# Side-chain preferences at the interface of a nanobody and a Herbaspirillum helix-turn-helix protein

The binder covers a largely helical surface of a helix-turn-helix domain-containing protein from Herbaspirillum. Most of this surface belongs to a helix near the amino terminus, where nonpolar residues give way to charged ones, and a second helix adds an acidic rim. The binder is a nanobody, and all three of its complementarity-determining regions (CDRs) take part.

Target sequence: MTPFGLFLQDIRRDRRLAQKQLAGLLEVDQSYLSGLESGRKGVPPVSMVERLKDGLKLNEEEVRCLDKAVLQSRRKVEIPLRADPAEYTMIHRVADKLGHLCPAQIRAIEEIISIREA

Starting nanobody sequence: QVQLQESGGGLVQAGGSLRLSCAASGRDVSLFRMGWFRQAPGTEREFVAAIVVELEFRYYADSVKGRFTISIDKAKNTVYLQMNSLKPEDTAVYYCAAEIRIGDDEFETYWGQGTQVTVSS

The predicted pose of the binder on its target:
Amino acid sequence: MTPFGLFLQDIRRDRRLAQKQLAGLLEVDQSYLSGLESGRKGVPPVSMVERLKDGLKLNEEEVRCLDKAVLQSRRKVEIPLRADPAEYTMIHRVADKLGHLCPAQIRAIEEIISIREA
Amino acid sequence: QVQLQESGGGLVQAGGSLRLSCAASGRDVSLFRMGWFRQAPGTEREFVAAIVVELEFRYYADSVKGRFTISIDKAKNTVYLQMNSLKPEDTAVYYCAAEIRIGDDEFETYWGQGTQVTVSS
């Protein structure tokens, strides 16, 4: 399940649409939409993202959520040029564990990253 | 198999504020949405606010927009409802709800036991 897939399920249910109805609006077949919602099909092309925005008349908050969800659904993430060697080794160790982390590990990692000094 | 524990209810004067909390616990908790419903005596349970957990996208009933704010602490699996500018008509039992994905397009809802909020005039 990707963040984009979560967005599709949420917005479709908020608008009280069946998968078939949303697939029709996006001009795709239902099996493809089901794959997007489950995360099996990855990130859609930009043209489909635009059809989703227009077809469902998404407001500004929904559009921001959608754009963030599309970005966060990318399977490839680039390490910034400014990254420290320690960041390289750390992120590759995390990447080796992706798909096998338990919920508690995910939450702990997110908590550590959220630490800020005022 | 999800357990929800609400806290933060109580008695408050009109114009006052309360903060409700709802902690979700249980094995392998995969939350889709968390939120709040309320029920006054003799009425049906009504929607108050919800958050799509991974997206942190928020929904509000029209009657509470601008006064209530839902937020989440993903690290603690805890949702909060900050209730400001409370009115006597906000008096109700507030129930936490959690929606779990159990299949591709299948969901199951769990409910808390409720916490009383009483707003005196």

Numbering is sequential along each chain and follows no antibody scheme. Every structure and outcome described here is computed, and none comes from an assay. Each design introduces substitutions into the nanobody and is compared with the parent sequence, meaning the best design up to that point.

## CDR2 and CDR3 against the amino-terminal and neighbouring helices

The first design has tyrosine in place of Phe57, and it is predicted to bind the target far less well than the parent sequence. In the parent, this CDR2 ring rests against the target's Glu61, Glu62 and Cys65. The variant cannot be placed on the target with confidence. Since tyrosine adds only a hydroxyl, a plausible inference is that the site has no room for a polar group held at the tip of a rigid ring. The starting sequence remains the parent.

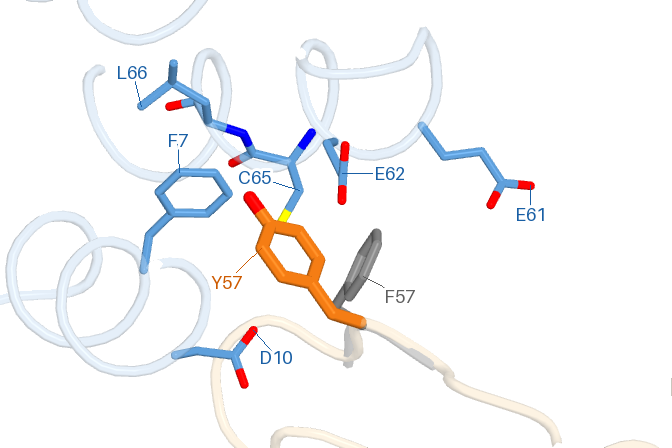
Tyrosine in place of Phe57, overlaid on the parent's pose near the target's Glu61, Glu62 and Cys65, with the old side chain in gray, the new one in orange and target residues in blue. Here and below, any dashes link polar atoms that lie close in one sampled model; the description keeps to bonds found in a majority of the models.

For the binder carrying valine in place of Leu55 and glutamate in place of Arg101, the modelled association is strongly disfavored. Leu55 of CDR2 ordinarily lies in a nonpolar patch formed by the target's Pro3, Leu6, Phe7 and Cys65. Arg101 of CDR3 touches the target's Met1 and hydrogen bonds to its Gln9. No reliable pose emerges, so the shortened side chain and the reversed charge are both possible causes, and neither is retained.

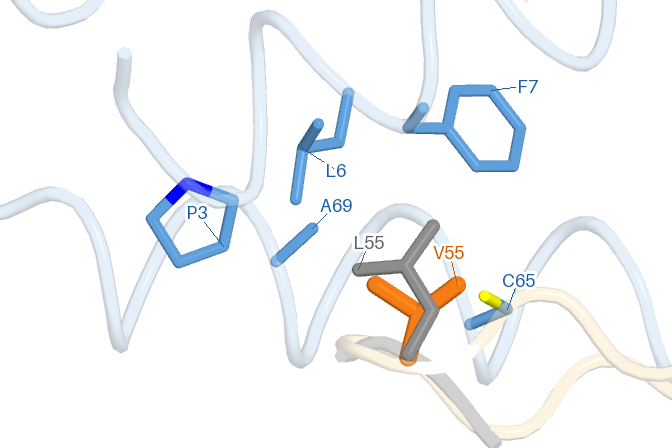
Valine in place of Leu55, overlaid on the parent's pose beside the target's Pro3, Leu6, Phe7 and Cys65.

With glutamate in place of Arg101 as the only substitution, predicted affinity falls. The nanobody adopts a different pose, in which the glutamate forms a salt bridge with the target's Lys68 and the contacts with Met1 and Gln9 are gone. The new ion pair apparently does not compensate for the original arrangement. The loss is smaller than in the preceding design, which suggests that Val55 carries a cost of its own. Arg101 stays.

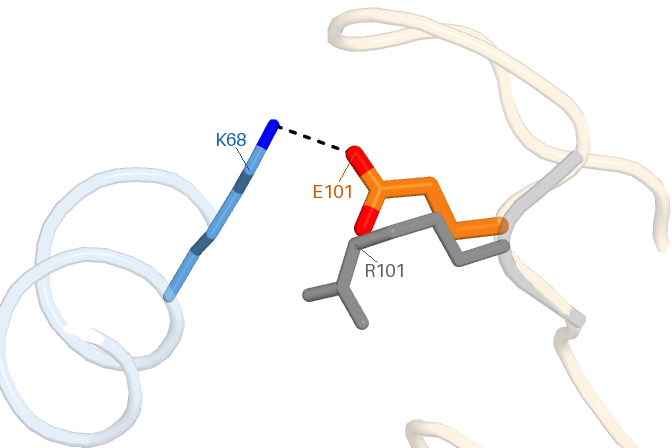
Glutamate in place of Arg101 near the target's Lys68, with the parent overlaid on the variant's pose.

Next to the parent sequence, the variant with isoleucine in place of Leu55 and proline in place of Tyr59 is predicted to bind less well. Tyr59 of CDR2 normally lies against the target's Asp10 and Asp14 and hydrogen bonds to Asp10, a bond that proline cannot make. Isoleucine matches leucine in size but branches closer to the backbone, which may fit the nonpolar patch poorly. The pose is too uncertain to distinguish these explanations, and the pair is set aside.

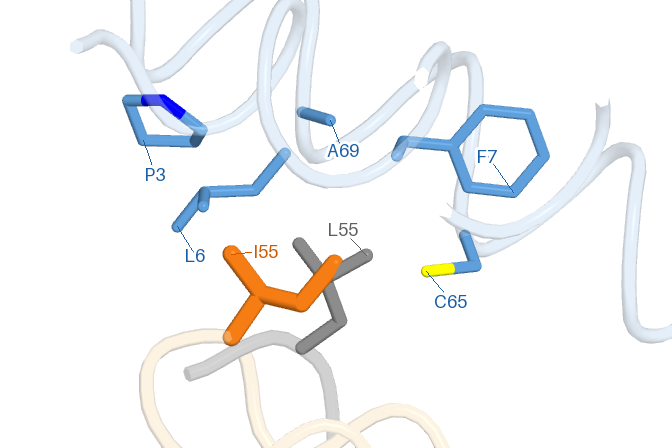
Isoleucine in place of Leu55, shown with the target's Pro3, Leu6, Phe7, Cys65 and Ala69.

For the binder carrying arginine in place of Val29 and tyrosine in place of Asp104, the computed association is about on par with the parent's. Val29 of CDR1 has no consistent partner, and the arginine only grazes the target's Pro103. In CDR3, the backbone hydrogen bond from Asp104 to the target's Gln9 gives way to tyrosine packing against Met1 and Gln19, with hydrogen bonds to Gln19 and Glu37. The binder's Asp105 now bonds to Gln9 and no longer sits near the like charge of Glu37. These contacts look favorable yet bring no clear gain, so the parent is unchanged.

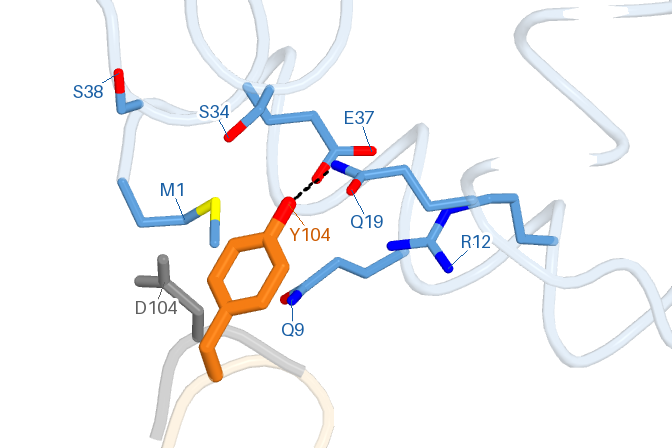
Tyrosine in place of Asp104, shown with the target's Met1, Gln9, Gln19 and Glu37.

When the binder receives phenylalanine in place of Leu55 and arginine in place of Phe107, expected affinity drops sharply. No dependable pose is found. A phenyl ring may be too bulky for the patch that leucine occupies. Phe107 of CDR3 lies against the target's Arg13, so arginine there would bring positive charges together. Either effect could contribute, and both substitutions are discarded.

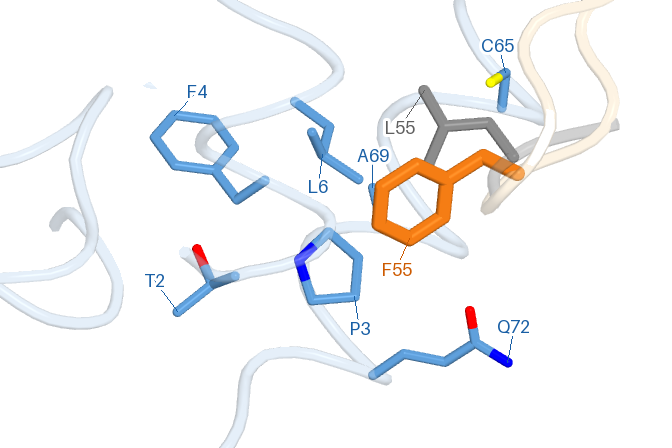
Phenylalanine in place of Leu55, overlaid on the parent's pose among the target's Pro3, Leu6, Cys65 and Ala69.

## The surface around the target's Leu6, Asp10 and Arg13

The variant with valine in place of both Phe32 and Leu55 is predicted to bind much more weakly than the parent sequence. Phe32 of CDR1 covers the target's Leu6, Gln9 and Asp10, and Leu55 meets Leu6 as well. Shrinking both probably leaves this part of the helix poorly covered, although the variant has no trustworthy pose in which to check. The parent keeps both residues.

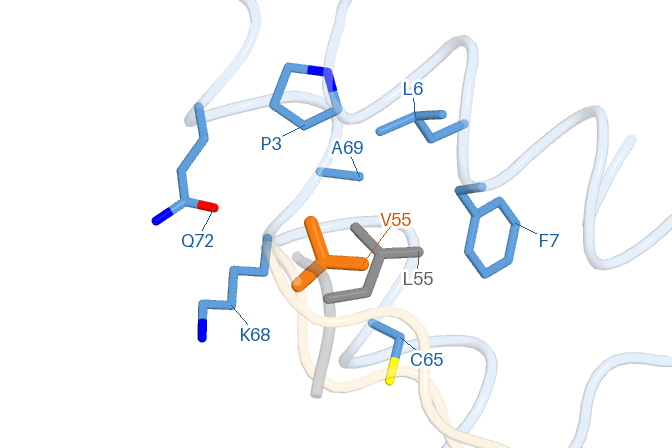
Valine in place of Leu55, shown with the target's Pro3, Leu6, Phe7 and Cys65.

For the binder carrying proline in place of Val52, the modelled association is heavily disfavored, and its position on the target is unresolved. Val52 sits directly against the target's Asp10. Proline is similar in size, but it removes a backbone amide hydrogen and restricts the chain, so it may distort the base of CDR2 and displace the contact residues that follow. Valine is retained.

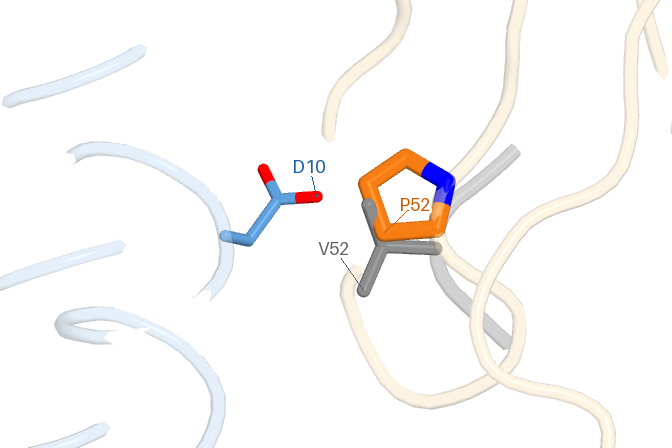
Proline in place of Val52, beside the target's Asp10.

With arginine in place of Leu55 and tyrosine in place of Asp105, predicted affinity falls steeply. The first substitution brings a charge to the nonpolar patch. The second removes the salt bridge between Asp105 and the target's Arg12, though it also removes a possible repulsion from Glu37. Without a credible pose the loss cannot be apportioned, and neither substitution is carried forward.

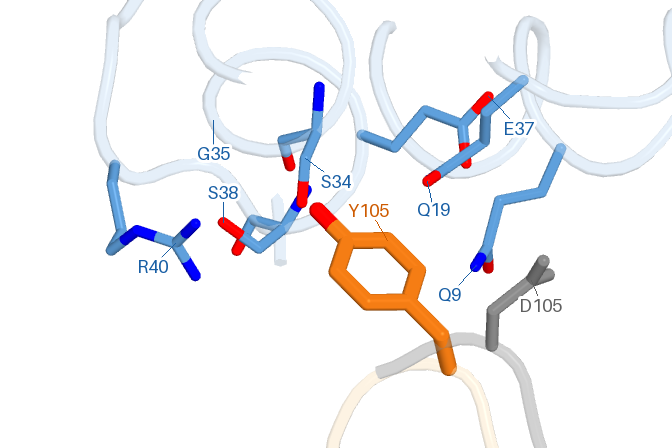
Tyrosine in place of Asp105, overlaid on the parent's pose near the target's Gln9, Gln19, Glu37 and Arg40.

Compared with the parent sequence, the variant with lysine in place of Val52 and tyrosine in place of Phe107 is expected to bind far less well. Lysine might seem a natural partner for the target's Asp10, but it may be too long for the space that valine fills. Tyrosine adds a hydroxyl to the ring that lies against the target's Arg13. The complex is too poorly defined to implicate one over the other, and both are dropped.

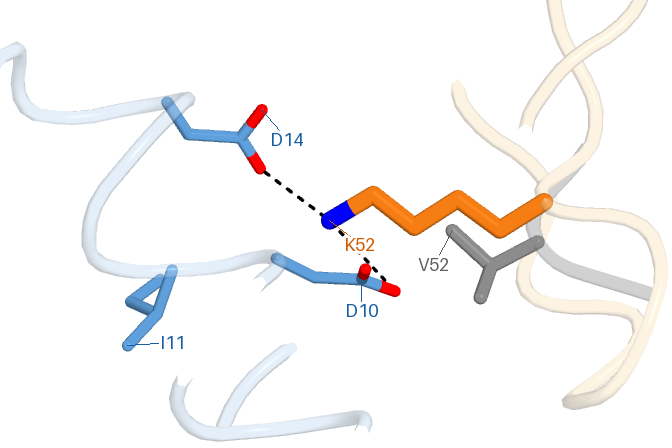
Lysine in place of Val52, shown with the target's Asp10, Ile11 and Asp14.

For the binder carrying lysine in place of both Phe57 and Tyr59, the computed association roughly matches the parent's. Lys57 leaves the target's Glu61 and Glu62, keeps contact with Cys65, and reaches Phe7 and Asp10, forming a salt bridge with the latter. Lys59 gives up the tyrosine's hydrogen bond to Asp10 and pairs with Asp14. Meanwhile the binder's Phe32 loses touch with Gln9, and its Leu55 with Cys65. Flexible, positive side chains seem acceptable on this acidic surface, with the new ion pairs perhaps just offsetting what is lost. The starting sequence is still the parent.

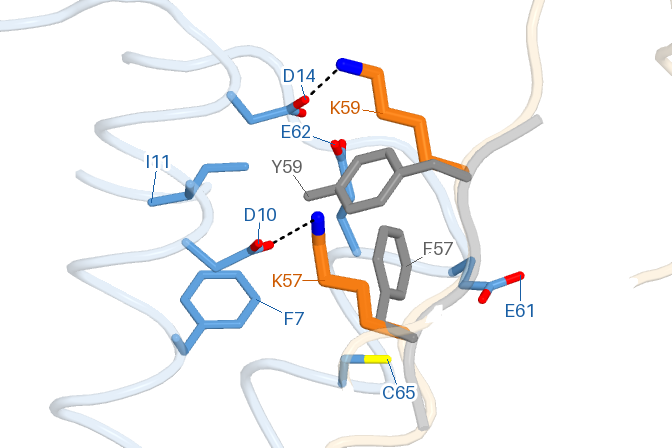
Lysine in place of Phe57 and Tyr59, shown with the target's Phe7, Asp10, Asp14 and Cys65.

## The flanks of the interface

When the binder receives phenylalanine in place of Ser30 and methionine in place of Phe57, predicted affinity rises. Ser30 has no stable contact, whereas Phe30 settles against the target's Pro103 and Ile106, a nonpolar surface near the carboxyl terminus. The nearby Asp28 of CDR1 now touches Pro103, hydrogen bonds to the backbone of Ala104 and forms a salt bridge with the target's Arg107.

Met57 keeps the target's Glu62 and Cys65 and exchanges Glu61 for Phe7, a fitting partner for a flexible nonpolar chain. The binder's Phe32 again loses Gln9, and its Leu55 loses Cys65. The wider CDR1 footprint is a plausible source of the gain, but neither substitution is tested alone. Both are carried forward in the new parent sequence.

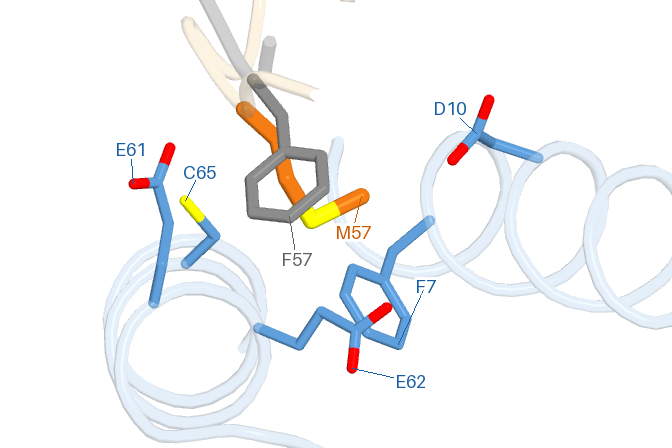
Methionine in place of Phe57, shown with the target's Phe7, Glu61, Glu62 and Cys65.

Next to this parent, the variant with leucine in place of Glu54 and arginine in place of Phe107 is predicted to bind less well. Leu54 touches the target's Leu6, just as the glutamate does. Phe107 in this parent rests on the target's Gln9 and Arg13, while its replacement hydrogen bonds to Gln9 but sits close to the like charge of Arg13. The binder's Arg101 also loses its bond to Gln9, and its Asp105 the salt bridge with Arg12. Repulsion that unsettles CDR3 is the likelier explanation, though it is not isolated. Neither substitution is kept.

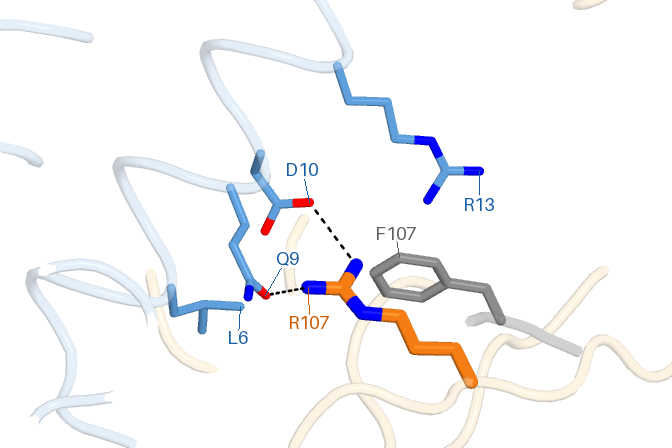
Arginine in place of Phe107, shown with the target's Leu6, Gln9, Asp10 and Arg13.

For the binder carrying asparagine in place of Arg58, the modelled association is markedly disfavored. In the current parent, Arg58 holds the target's Glu61 through packing, a backbone hydrogen bond and a salt bridge, despite lying near the target's Arg64. The shorter, neutral asparagine loses these contacts and merely brushes the target's Glu50, while the binder's Leu55 comes away from Leu6. Arg58 therefore appears to help seat CDR2 as a whole, and it is retained.

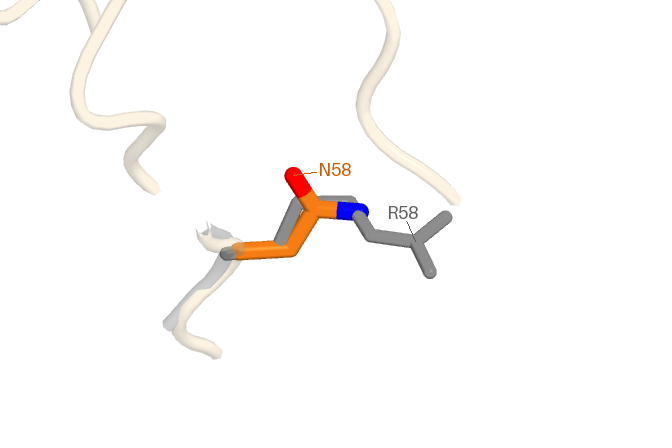
Asparagine in place of Arg58, with the parent overlaid on the variant's pose and no target residue near enough to be drawn.

With methionine in place of Leu55, expected affinity declines greatly. Methionine still meets the target's Leu6 and Phe7 but no longer its Pro3, and the binder's Phe107 loses contact with Gln9. These small changes hardly account for so large a loss. Together with the earlier designs at this position, they suggest that the patch selects for the shape of leucine as well as its nonpolar character. Leu55 stays.

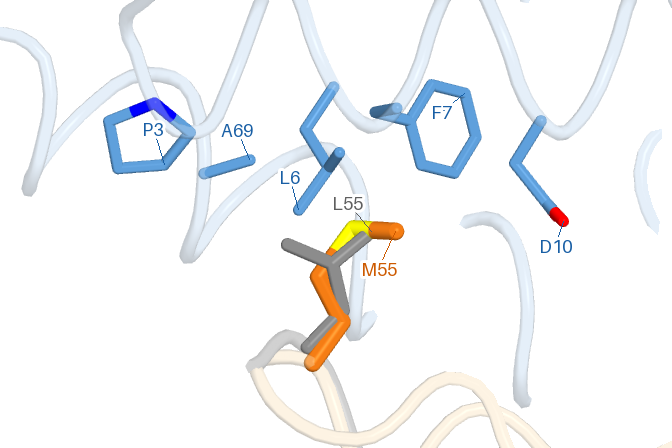
Methionine in place of Leu55, shown with the target's Pro3, Leu6 and Phe7.

## CDR1 and its partners on the target

The variant with valine in place of Asp28 is predicted to bind less well than the parent sequence. The aspartate lies against the target's Pro103 and Ala104, hydrogen bonds to the Ala104 backbone and pairs with Arg107. Valine has neither the charge nor the polar atoms for these bonds, and it makes no persistent contact. The binder's Phe32 regains the target's Gln9, which evidently does not make up the difference, so Asp28 is kept.

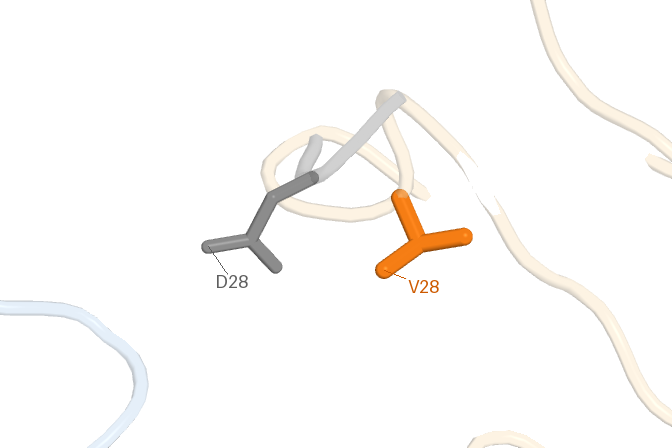
Valine in place of Asp28, with the parent overlaid on the variant's pose and no target residue within drawing range.

For the binder carrying tyrosine in place of Phe32, the computed association is strongly favored over that of the parent. The ring still lies against the target's Leu6 and Asp10, and the added hydroxyl hydrogen bonds to Asp10. The gain probably comes from adding a well-placed donor without sacrificing any packing. The same chemical change is strongly unfavorable at position 57, so the value of a hydroxyl depends on its surroundings. Tyr32 joins Phe30 and Met57 in the parent sequence.

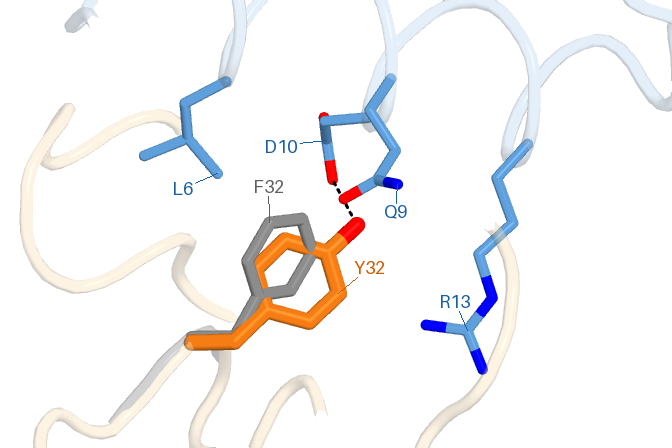
Tyrosine in place of Phe32, shown with the target's Leu6, Gln9, Asp10 and Arg13.

When the binder receives glutamate in place of Arg33, predicted affinity falls sharply. Arg33 forms a salt bridge with the target's Asp10 while lying near its Arg13. Glutamate could in principle pair with Arg13, but it would also face Asp10 with a like charge, and no convincing pose results. Complementing Asp10 appears to matter more than avoiding Arg13, and the arginine is retained.

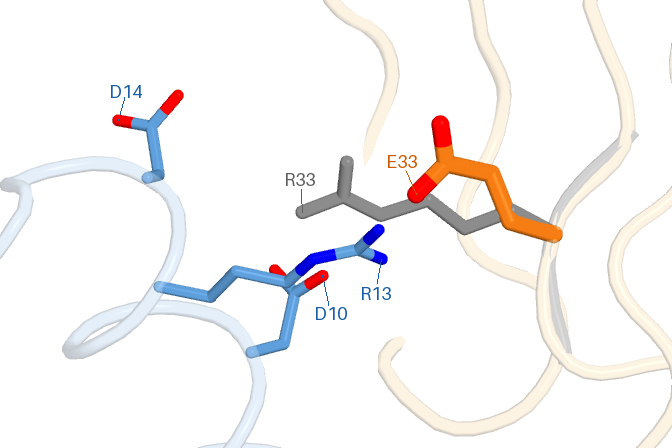
Glutamate in place of Arg33, overlaid on the parent's pose near the target's Asp10, Arg13 and Asp14.

## The resulting interface

The best design overall has phenylalanine in place of Ser30, tyrosine in place of Phe32 and methionine in place of Phe57. It is predicted to bind far better than the starting nanobody, and its interface is modelled with confidence.

Final nanobody sequence: QVQLQESGGGLVQAGGSLRLSCAASGRDVFLYRMGWFRQAPGTEREFVAAIVVELEMRYYADSVKGRFTISIDKAKNTVYLQMNSLKPEDTAVYYCAAEIRIGDDEFETYWGQGTQVTVSS

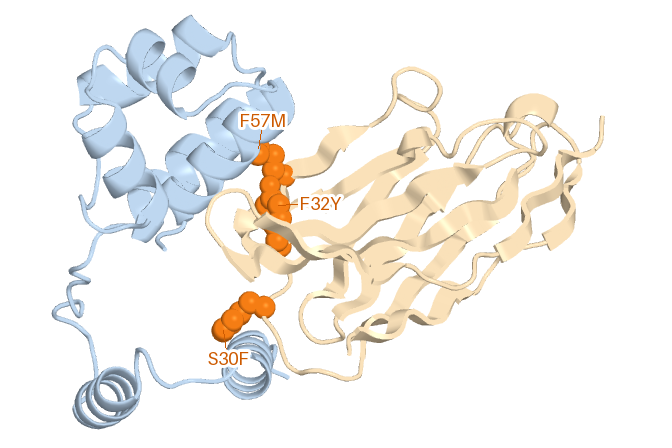
The whole final complex, with the target in pale blue, the nanobody in pale orange and the side chains that differ from the start as orange spheres.

The predictions favor a binder organized around the target's Asp10, with tyrosine at position 32 and arginine at 33 as polar partners, a compact valine at 52, and Tyr59 contributing a further hydrogen bond. The adjoining patch of the target's Pro3, Leu6 and Phe7 is best served by leucine at 55. Position 57 accepts a flexible chain that reaches Phe7, with methionine in the best design.

On the flanks, the predictions favor arginine at 58 against the target's Glu61, and aspartate at 28 against its Ala104 and Arg107. Phenylalanine at 30 covers the target's Pro103 and Ile106, although its separate contribution is unknown. In CDR3, the best design keeps Arg101 against the target's Met1, Asp105 paired with Arg12, and Glu99 and Phe107 against Arg13.

The computed outcomes argue against glutamate at 33 or 101, proline at 52, tyrosine at 57, and neutral replacements such as valine at 28 or asparagine at 58. They also discourage replacing Leu55, even conservatively, and, on evidence from paired substitutions only, placing a positive charge at 107 beside the target's Arg13.